Integration host factor subunit beta, part of a bacterial DNA-bending protein, presents a site of mixed chemistry. Leucine, methionine and phenylalanine side chains spread across its helices and strands, with charged and polar residues close by. A binder has to cover the nonpolar surface while leaving the polar groups a partner or access to water.

The target sequence is: MTKSELVAQLASRFPQLVLKDADFAVKTMLDAMSDALSKGHRIEIRGFGSFGLNRRPARVGRNPKSGEKVQVPEKYVPHFKPGKELRERVDGRAGEPLKAEDPDGDQ

The starting design, a 90-residue minibinder, is: MSAKERRAARQKRVRKIAIRRFAEANPVIASGGESDEEASEKPARKAVDKLFDRLGKKVPADIILQIVDFFISLGAIVIKLLGEHVKEKL

Modelled complex:
């Protein structure tokens, strides 16, 4: 799914939004989520695992055509880590469904 | 209280709820002297305030909260889109 498809889906789900406002909402929310990820945190996806960014430090690279040194700025690369529930389904014989309602205790 | 004042008060209350839900779904590790909750609320407030400022006069506050909840509940779709969105910014 592309960003444009998400904008269309949002506008369809919420007919109160004109397309331009749906586009604004998508950009605003994705920017906020990427800002949270860039600070070393993860987004938990219930029942699947967590999604985070691996930081790659700035480095000196080379232009493959000319061989000239170039400064490569730091980058963040997406990384998905499967959750405990997913590992148990592959690995274990527990045979019991995980309790999605059992809170991890109050914070 | 006038109807205008009641609507503004409800929007302010709903906005606080939206900020809290988004911050809980997208936590940030604090540095310095602030708590993780305070650090998480800054980007959440920034994003939610932009959304309410843009939409709040033409879309009911409850609908805006549902829009925020929509993004919180997207799951795997959000992961893929965030990866692409980060590449576009870089």
């Amino acid at each position: 799914m592309t960003k444009s498809e998400l904008v269309a889906q949002l506008a369809s789900r919420f007919p109160q939004l004109v397309l331009k406002d749906a586009d604004f909402a998508v950009k605003t929310m994705l920017d906020a989520m990427s800002d949270a990820l860039s600070k070393g945190h993860r987004i938990e996806i219930r029942g699947f695992g967590s999604f985070g960014l691996n930081r790659r430090p700035a480095r000196v690279g080379r232009n493959p055509k000319s061989g000239e040194k170039v400064q490569v700025p730091e980058k963040y690369v997406p990384h998905f880590k499967p959750g405990k529930e997913l590992r148990e389904r592959v690995d274990g014989r527990a045979g019991e469904p995980l309790k999605a309602e059992d809170p991890d205790g109050d914070q | 209280m006038s109807a205008k004042e009641r609507r503004a008060a409800r929007q302010k209350r709903v906005r606080k709820i939206a900020i809290r839900r988004f911050a809980e779904a997208n936590p940030v590790i604090a540095s310095g002297g602030e708590s993780d909750e305070e650090a998480s609320e800054k980007p959440a407030r920034k994003a939610v305030d932009k959304l309410f400022d843009r939409l709040g006069k033409k879309v009911p506050a409850d609908i805006i909260l549902q829009i925020v909840d929509f993004f919180i509940s997207l799951g795997a779709i959000v992961i893929k889109l965030l990866g692409e969105h980060v590449k576009e910014k870089l």

All structures and binding outcomes described here come from computation, and none has been measured. Each variant makes one substitution in the best design so far and is compared with it.

## Variant 1: L81D

L81D, in the binder's fourth helix, leaves predicted affinity about the same. Leucine lies against target Thr2 and Leu6, whereas the shorter, charged aspartate reaches only Thr2. The nonpolar contact with Leu6 therefore seems dispensable in this design. The substitution is not kept.

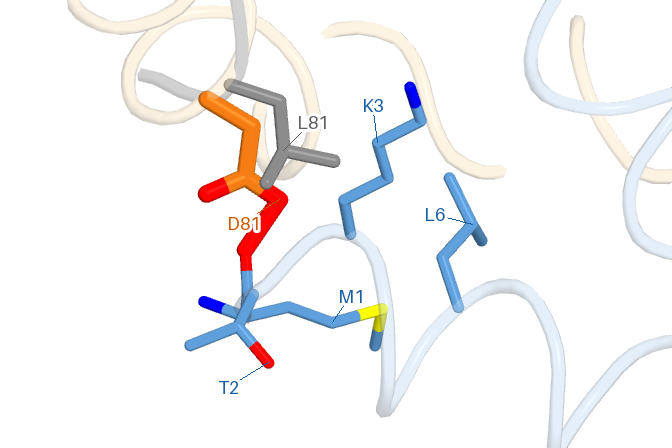
L81D beside target Met1, Thr2, Lys3 and Leu6, with the old side chain in gray, the new one in orange and target residues in blue. Throughout, dashed lines are the polar contacts of just the one model drawn; the discussion ignores those that don't recur across predictions.

## Variant 2: E84I

E84I, in the same helix, is computed to be neutral. Neither glutamate nor isoleucine makes a lasting contact with the target, so the added nonpolar surface probably has nothing to cover. The binder keeps Glu84.

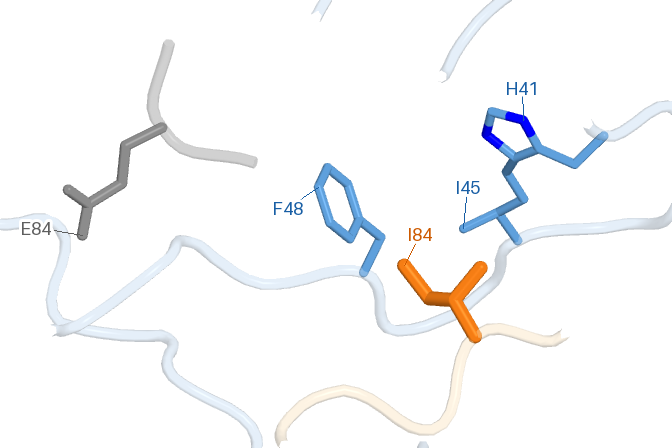
E84I with target His41, Ile45 and Phe48, the old binder overlaid on the new pose.

## Variant 3: F71I

With F71I in the third helix, the design is predicted to bind about as well. The phenyl ring touches target Leu10, Ala25, Val26 and Met29, and the smaller isoleucine retains only Val26 and Met29. New contacts elsewhere, including binder Ala47 against target Thr28, may compensate. Phe71 stays.

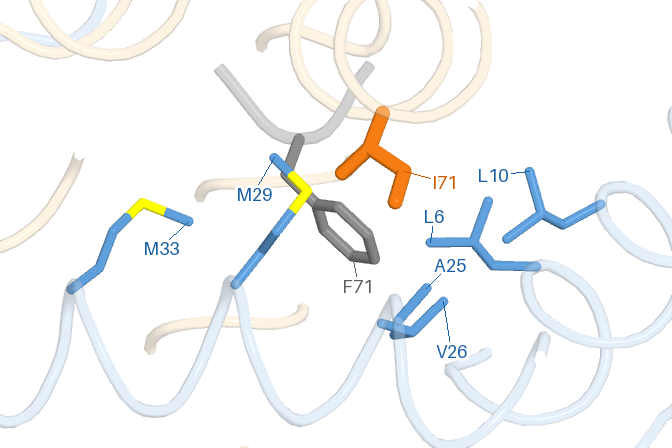
F71I among target Leu6, Leu10, Ala25, Val26, Met29 and Met33.

## Variant 4: V68E

V68E, also in the third helix, is predicted to bind worse and is dropped. Valine only grazes target Met29, and glutamate finds no stable partner. Neighboring contacts rearrange: binder Phe71 loses target Leu10 and Val26, and binder Leu55 loses target Leu17, although binder Leu51 gains contacts. A carboxylate is costly to shield from water and plausibly disturbs this nonpolar cluster.

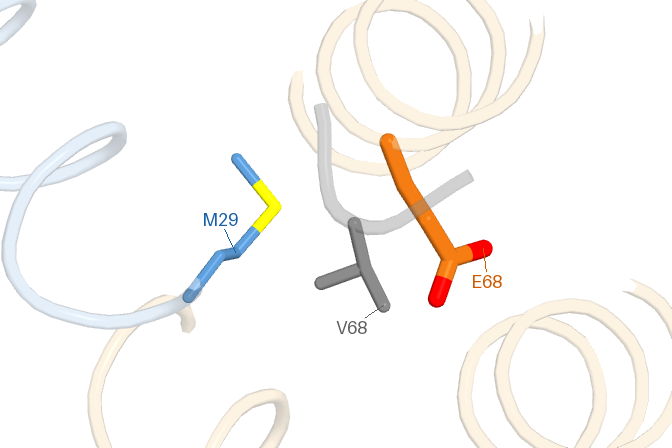
V68E next to target Met29.

## Variant 5: L90A

Predicted affinity is essentially unchanged by L90A, at the binder's C-terminus. Leucine merely brushes target Tyr76, so little seems to be lost when alanine falls short of it. The substitution is set aside.

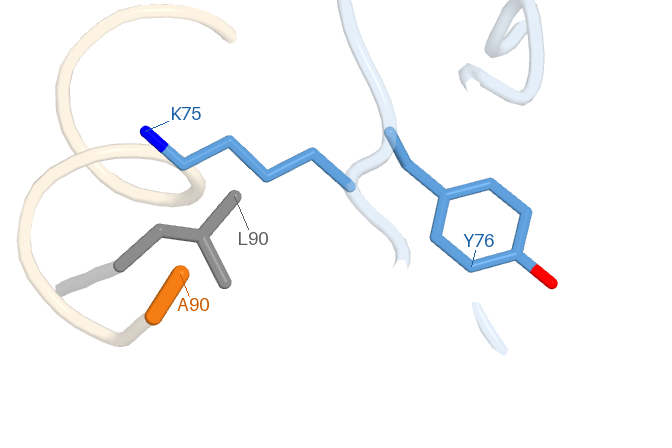
L90A with target Lys75 and Tyr76.

## Variant 6: E88Y

E88Y, in the fourth helix, makes no clear difference to predicted binding. Neither side chain engages the target consistently. The binder shifts, bringing its Ile29 against target Gly40 and drawing its Leu82 away from target Leu37, changes that may offset each other. Glu88 remains.

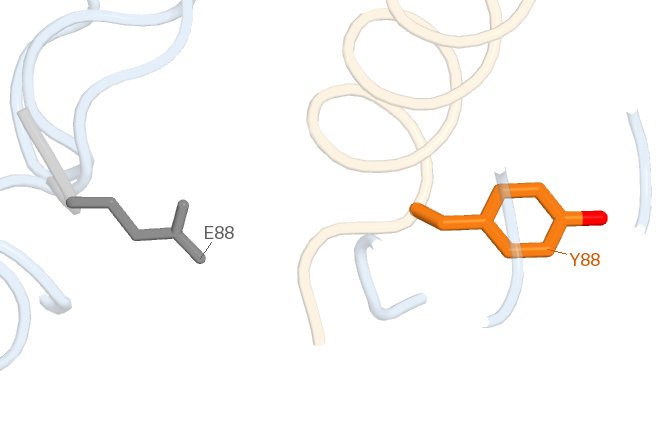
E88Y with the old binder overlaid on the new pose and no target residue near enough to draw.

## Variant 7: L51G

L51G, in the second helix, is computed to be strongly unfavorable and is discarded. Leucine rests on target Ala25, while the glycine variant cannot be placed reliably on the target, leaving no new contacts to interpret. Glycine removes the nonpolar side chain and tends to destabilize helices, and either effect could contribute.

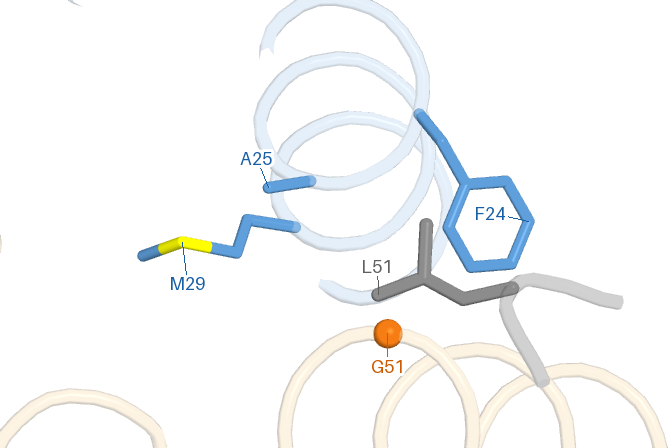
L51G with target Phe24, Ala25 and Met29.

## Variant 8: I29F

I29F, in the loop after the first helix, leaves predicted affinity level. Isoleucine lightly touches target Gly40 and His41, whereas phenylalanine settles on the target helix at Ala32, Met33 and Ala36. That surface suits an aromatic ring, and the contacts do not explain the lack of benefit. The substitution is not adopted.

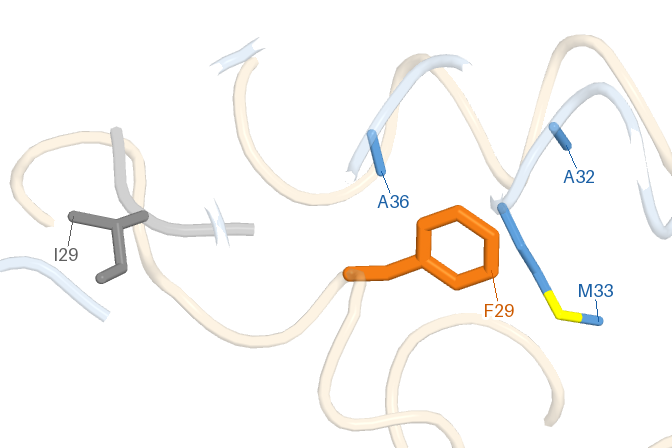
I29F with target Ala32, Met33 and Ala36, the old binder overlaid on the new pose.

## Variant 9: L55F

The second-helix substitution L55F is computed to be neutral. Both side chains lie against target Leu17 and Asp21, which suggests room for a ring but no new partner for it. The starting design is still the best design so far.

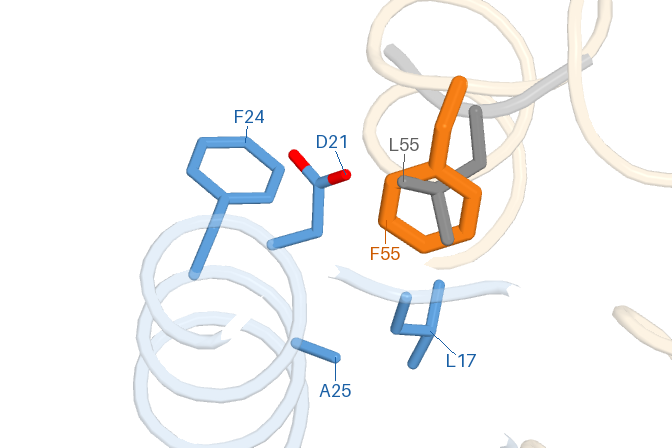
L55F with target Leu17, Asp21, Phe24 and Ala25, the old binder overlaid on the new pose.

## Variant 10: L74H

L74H, in the loop between the third and fourth helices, is predicted to bind better and is carried forward. Histidine touches target Leu6 just as leucine does, so the local contact does not explain the gain. Elsewhere, binder Glu24 forms a backbone hydrogen bond with target Arg46, and binder Asn26 and Ile29 meet target Met33 and Arg42, respectively. Binder Phe71 loses target Leu10 and Val26. The benefit may come from a different seating of the binder.

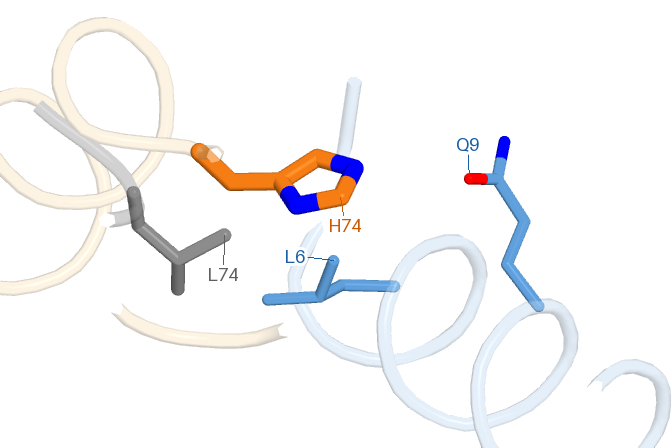
L74H beside target Leu6 and Gln9.

## Variant 11: V86L

Adding V86L in the fourth helix has no appreciable effect on predicted affinity. Valine contacts target Ser34 and Leu53, and the longer leucine also reaches Leu37, Phe51 and Pro78. Valine may already supply the packing that matters here, and it is retained.

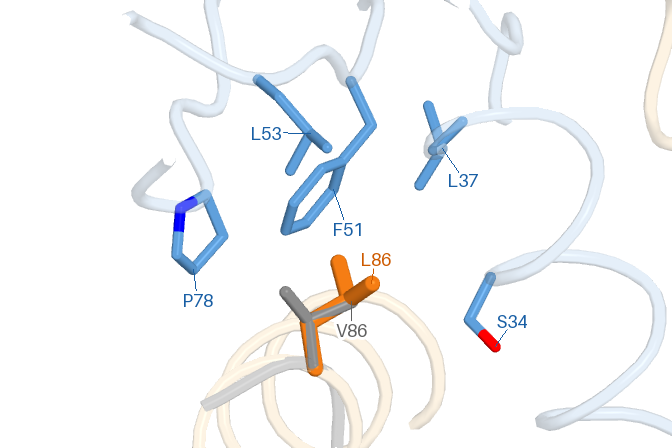
V86L among target Ser34, Leu37, Phe51, Leu53 and Pro78.

## Variant 12: L90Q

Predicted affinity is higher with L90Q. In the best design so far, the terminal leucine lies against target Tyr76. Glutamine preserves that contact and adds a hydrogen bond to the tyrosine's backbone. Neither leucine nor the alanine tried earlier has a side chain capable of this bond, making it a likely source of the gain. L74H+L90Q goes forward.

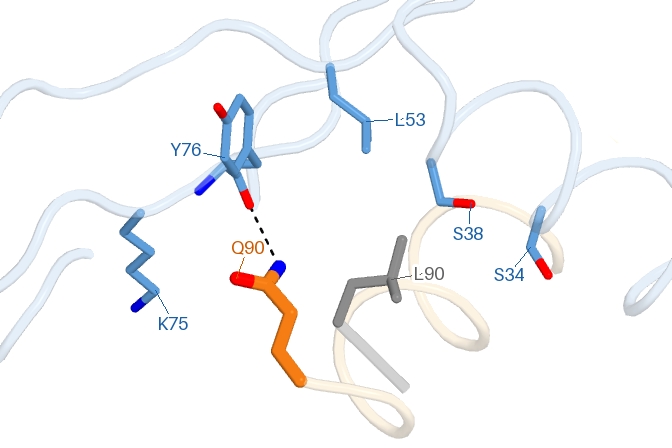
L90Q with target Ser34, Ser38, Leu53, Lys75 and Tyr76.

## Variant 13: E34S

E34S, in the loop before the second helix, lowers predicted affinity. Glutamate hydrogen-bonds to target His41, and serine, probably too short to span the gap, has no persistent contact. Binder Pro43 and Leu51 also lose their respective contacts with target Ala32 and Met29. The binder keeps Glu34, which may help anchor this region.

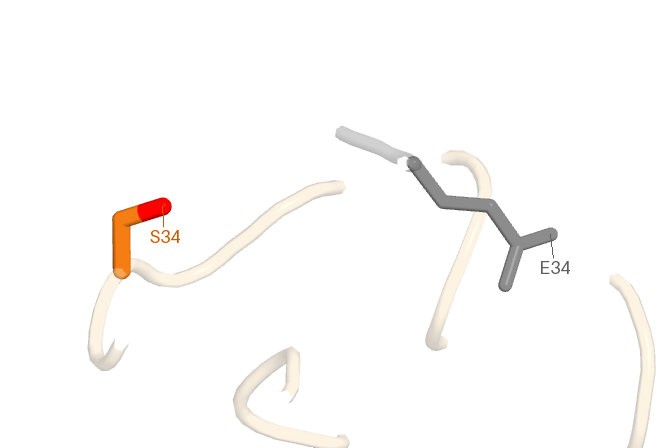
E34S with the old binder overlaid on the new pose and no target residue within drawing range.

## Variant 14: I79V

With I79V in the fourth helix, predicted binding is much the same. Isoleucine fits against Ile45, Phe48, Phe51 and Phe80 on the target's strands. Valine, one carbon smaller, gives up Phe48 but apparently covers enough of the patch. Ile79 stays.

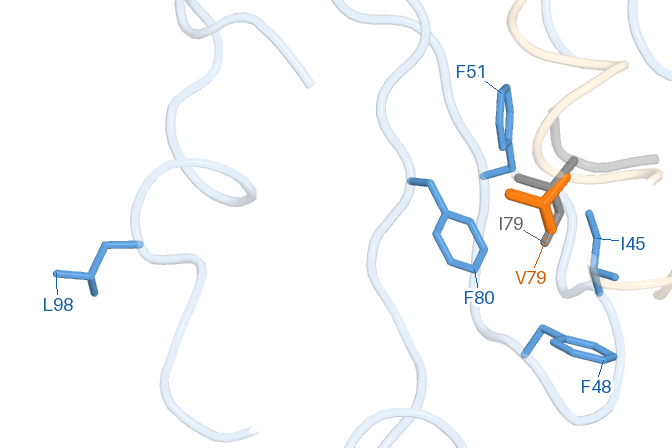
I79V among target Ile45, Phe48, Phe51, Phe80 and Leu98.

## Variant 15: P43M

P43M, in the second helix, is computed to be favorable and joins L74H+L90Q. Proline touches target Ala32 and Ala36, and methionine keeps both while extending to target Met33 and Ile43. Its flexible, nonpolar chain probably fills this surface more fully, and removing proline may ease the helix. Binder Lys42 also moves away from the like charge of target Lys39, although the same separation accompanies I79V without a gain.

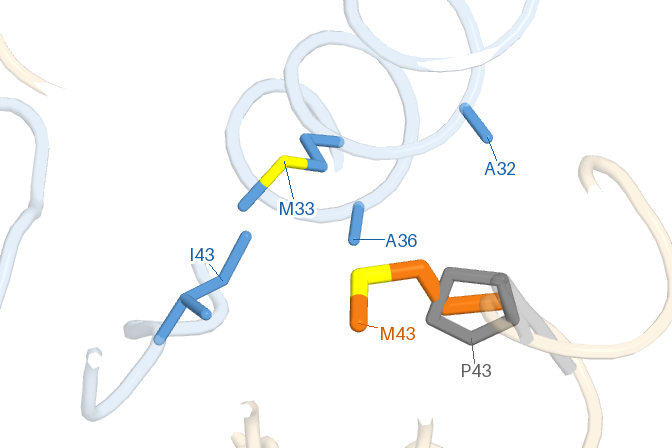
P43M with target Ala32, Met33, Ala36 and Ile43.

## Variant 16: A39S

A39S, also in the second helix, leaves predicted affinity about where it was and is not kept. Alanine and serine both skim target His41. Binder Glu34 loses its hydrogen bond to that histidine, perhaps balanced by new packing of binder Asn26 and His85 against target Met33 and Asp31, respectively.

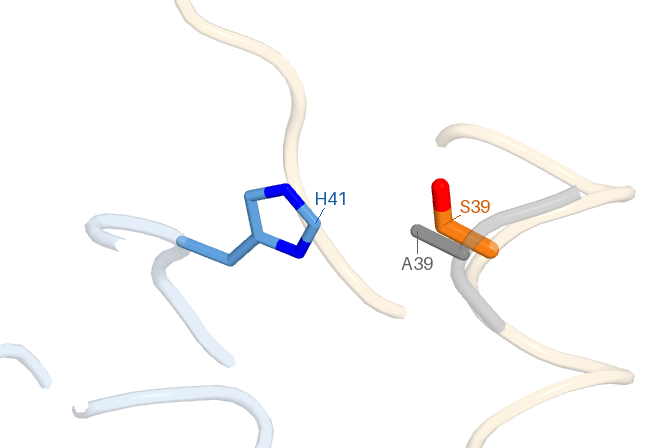
A39S beside target His41.

## The overall best design

P43M+L74H+L90Q is the best design of the series, with a confidently modelled interface, and is predicted to bind far better than the start.

Its sequence is: MSAKERRAARQKRVRKIAIRRFAEANPVIASGGESDEEASEKMARKAVDKLFDRLGKKVPADIILQIVDFFISHGAIVIKLLGEHVKEKQ

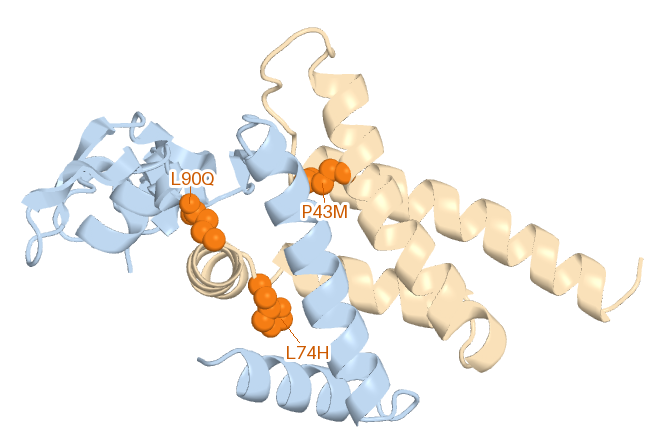
The whole final complex, with the target in pale blue, the binder in pale orange and side chains that differ from the start as orange spheres.

## What the target wants from a binder

The predictions favor a broad nonpolar face. Binder Leu51, Leu55, Ile67, Val68, Phe70 and Phe71 cover the target's helical region, Met43 reaches the patch around target Ala32 and Met33, and binder Ile79, Leu82 and Val86 extend the face onto the strands. Position 43 does better with a long, flexible nonpolar chain than with proline. Positions 55, 71, 79 and 86 each tolerate the nonpolar replacement tried, while the roles of 67, 70 and 82 rest on modelled contacts alone.

Around this face, the predictions favor polar side chains long enough to reach a partner, such as binder Glu34 for target His41 and binder Gln90 for the backbone of target Tyr76. Binder Arg54 and Lys58 form modelled salt bridges with target Asp21, though no variant tests them. Histidine is preferred to leucine at binder position 74, for reasons that remain uncertain.

The substitutions to avoid in the binder are glycine at 51 above all, then glutamate at 68 and serine at 34. Larger side chains at 29 and 86 add contacts without raising predicted affinity, and hydrophobic replacements at 84 and 88, which make no lasting target contact, bring no predicted benefit.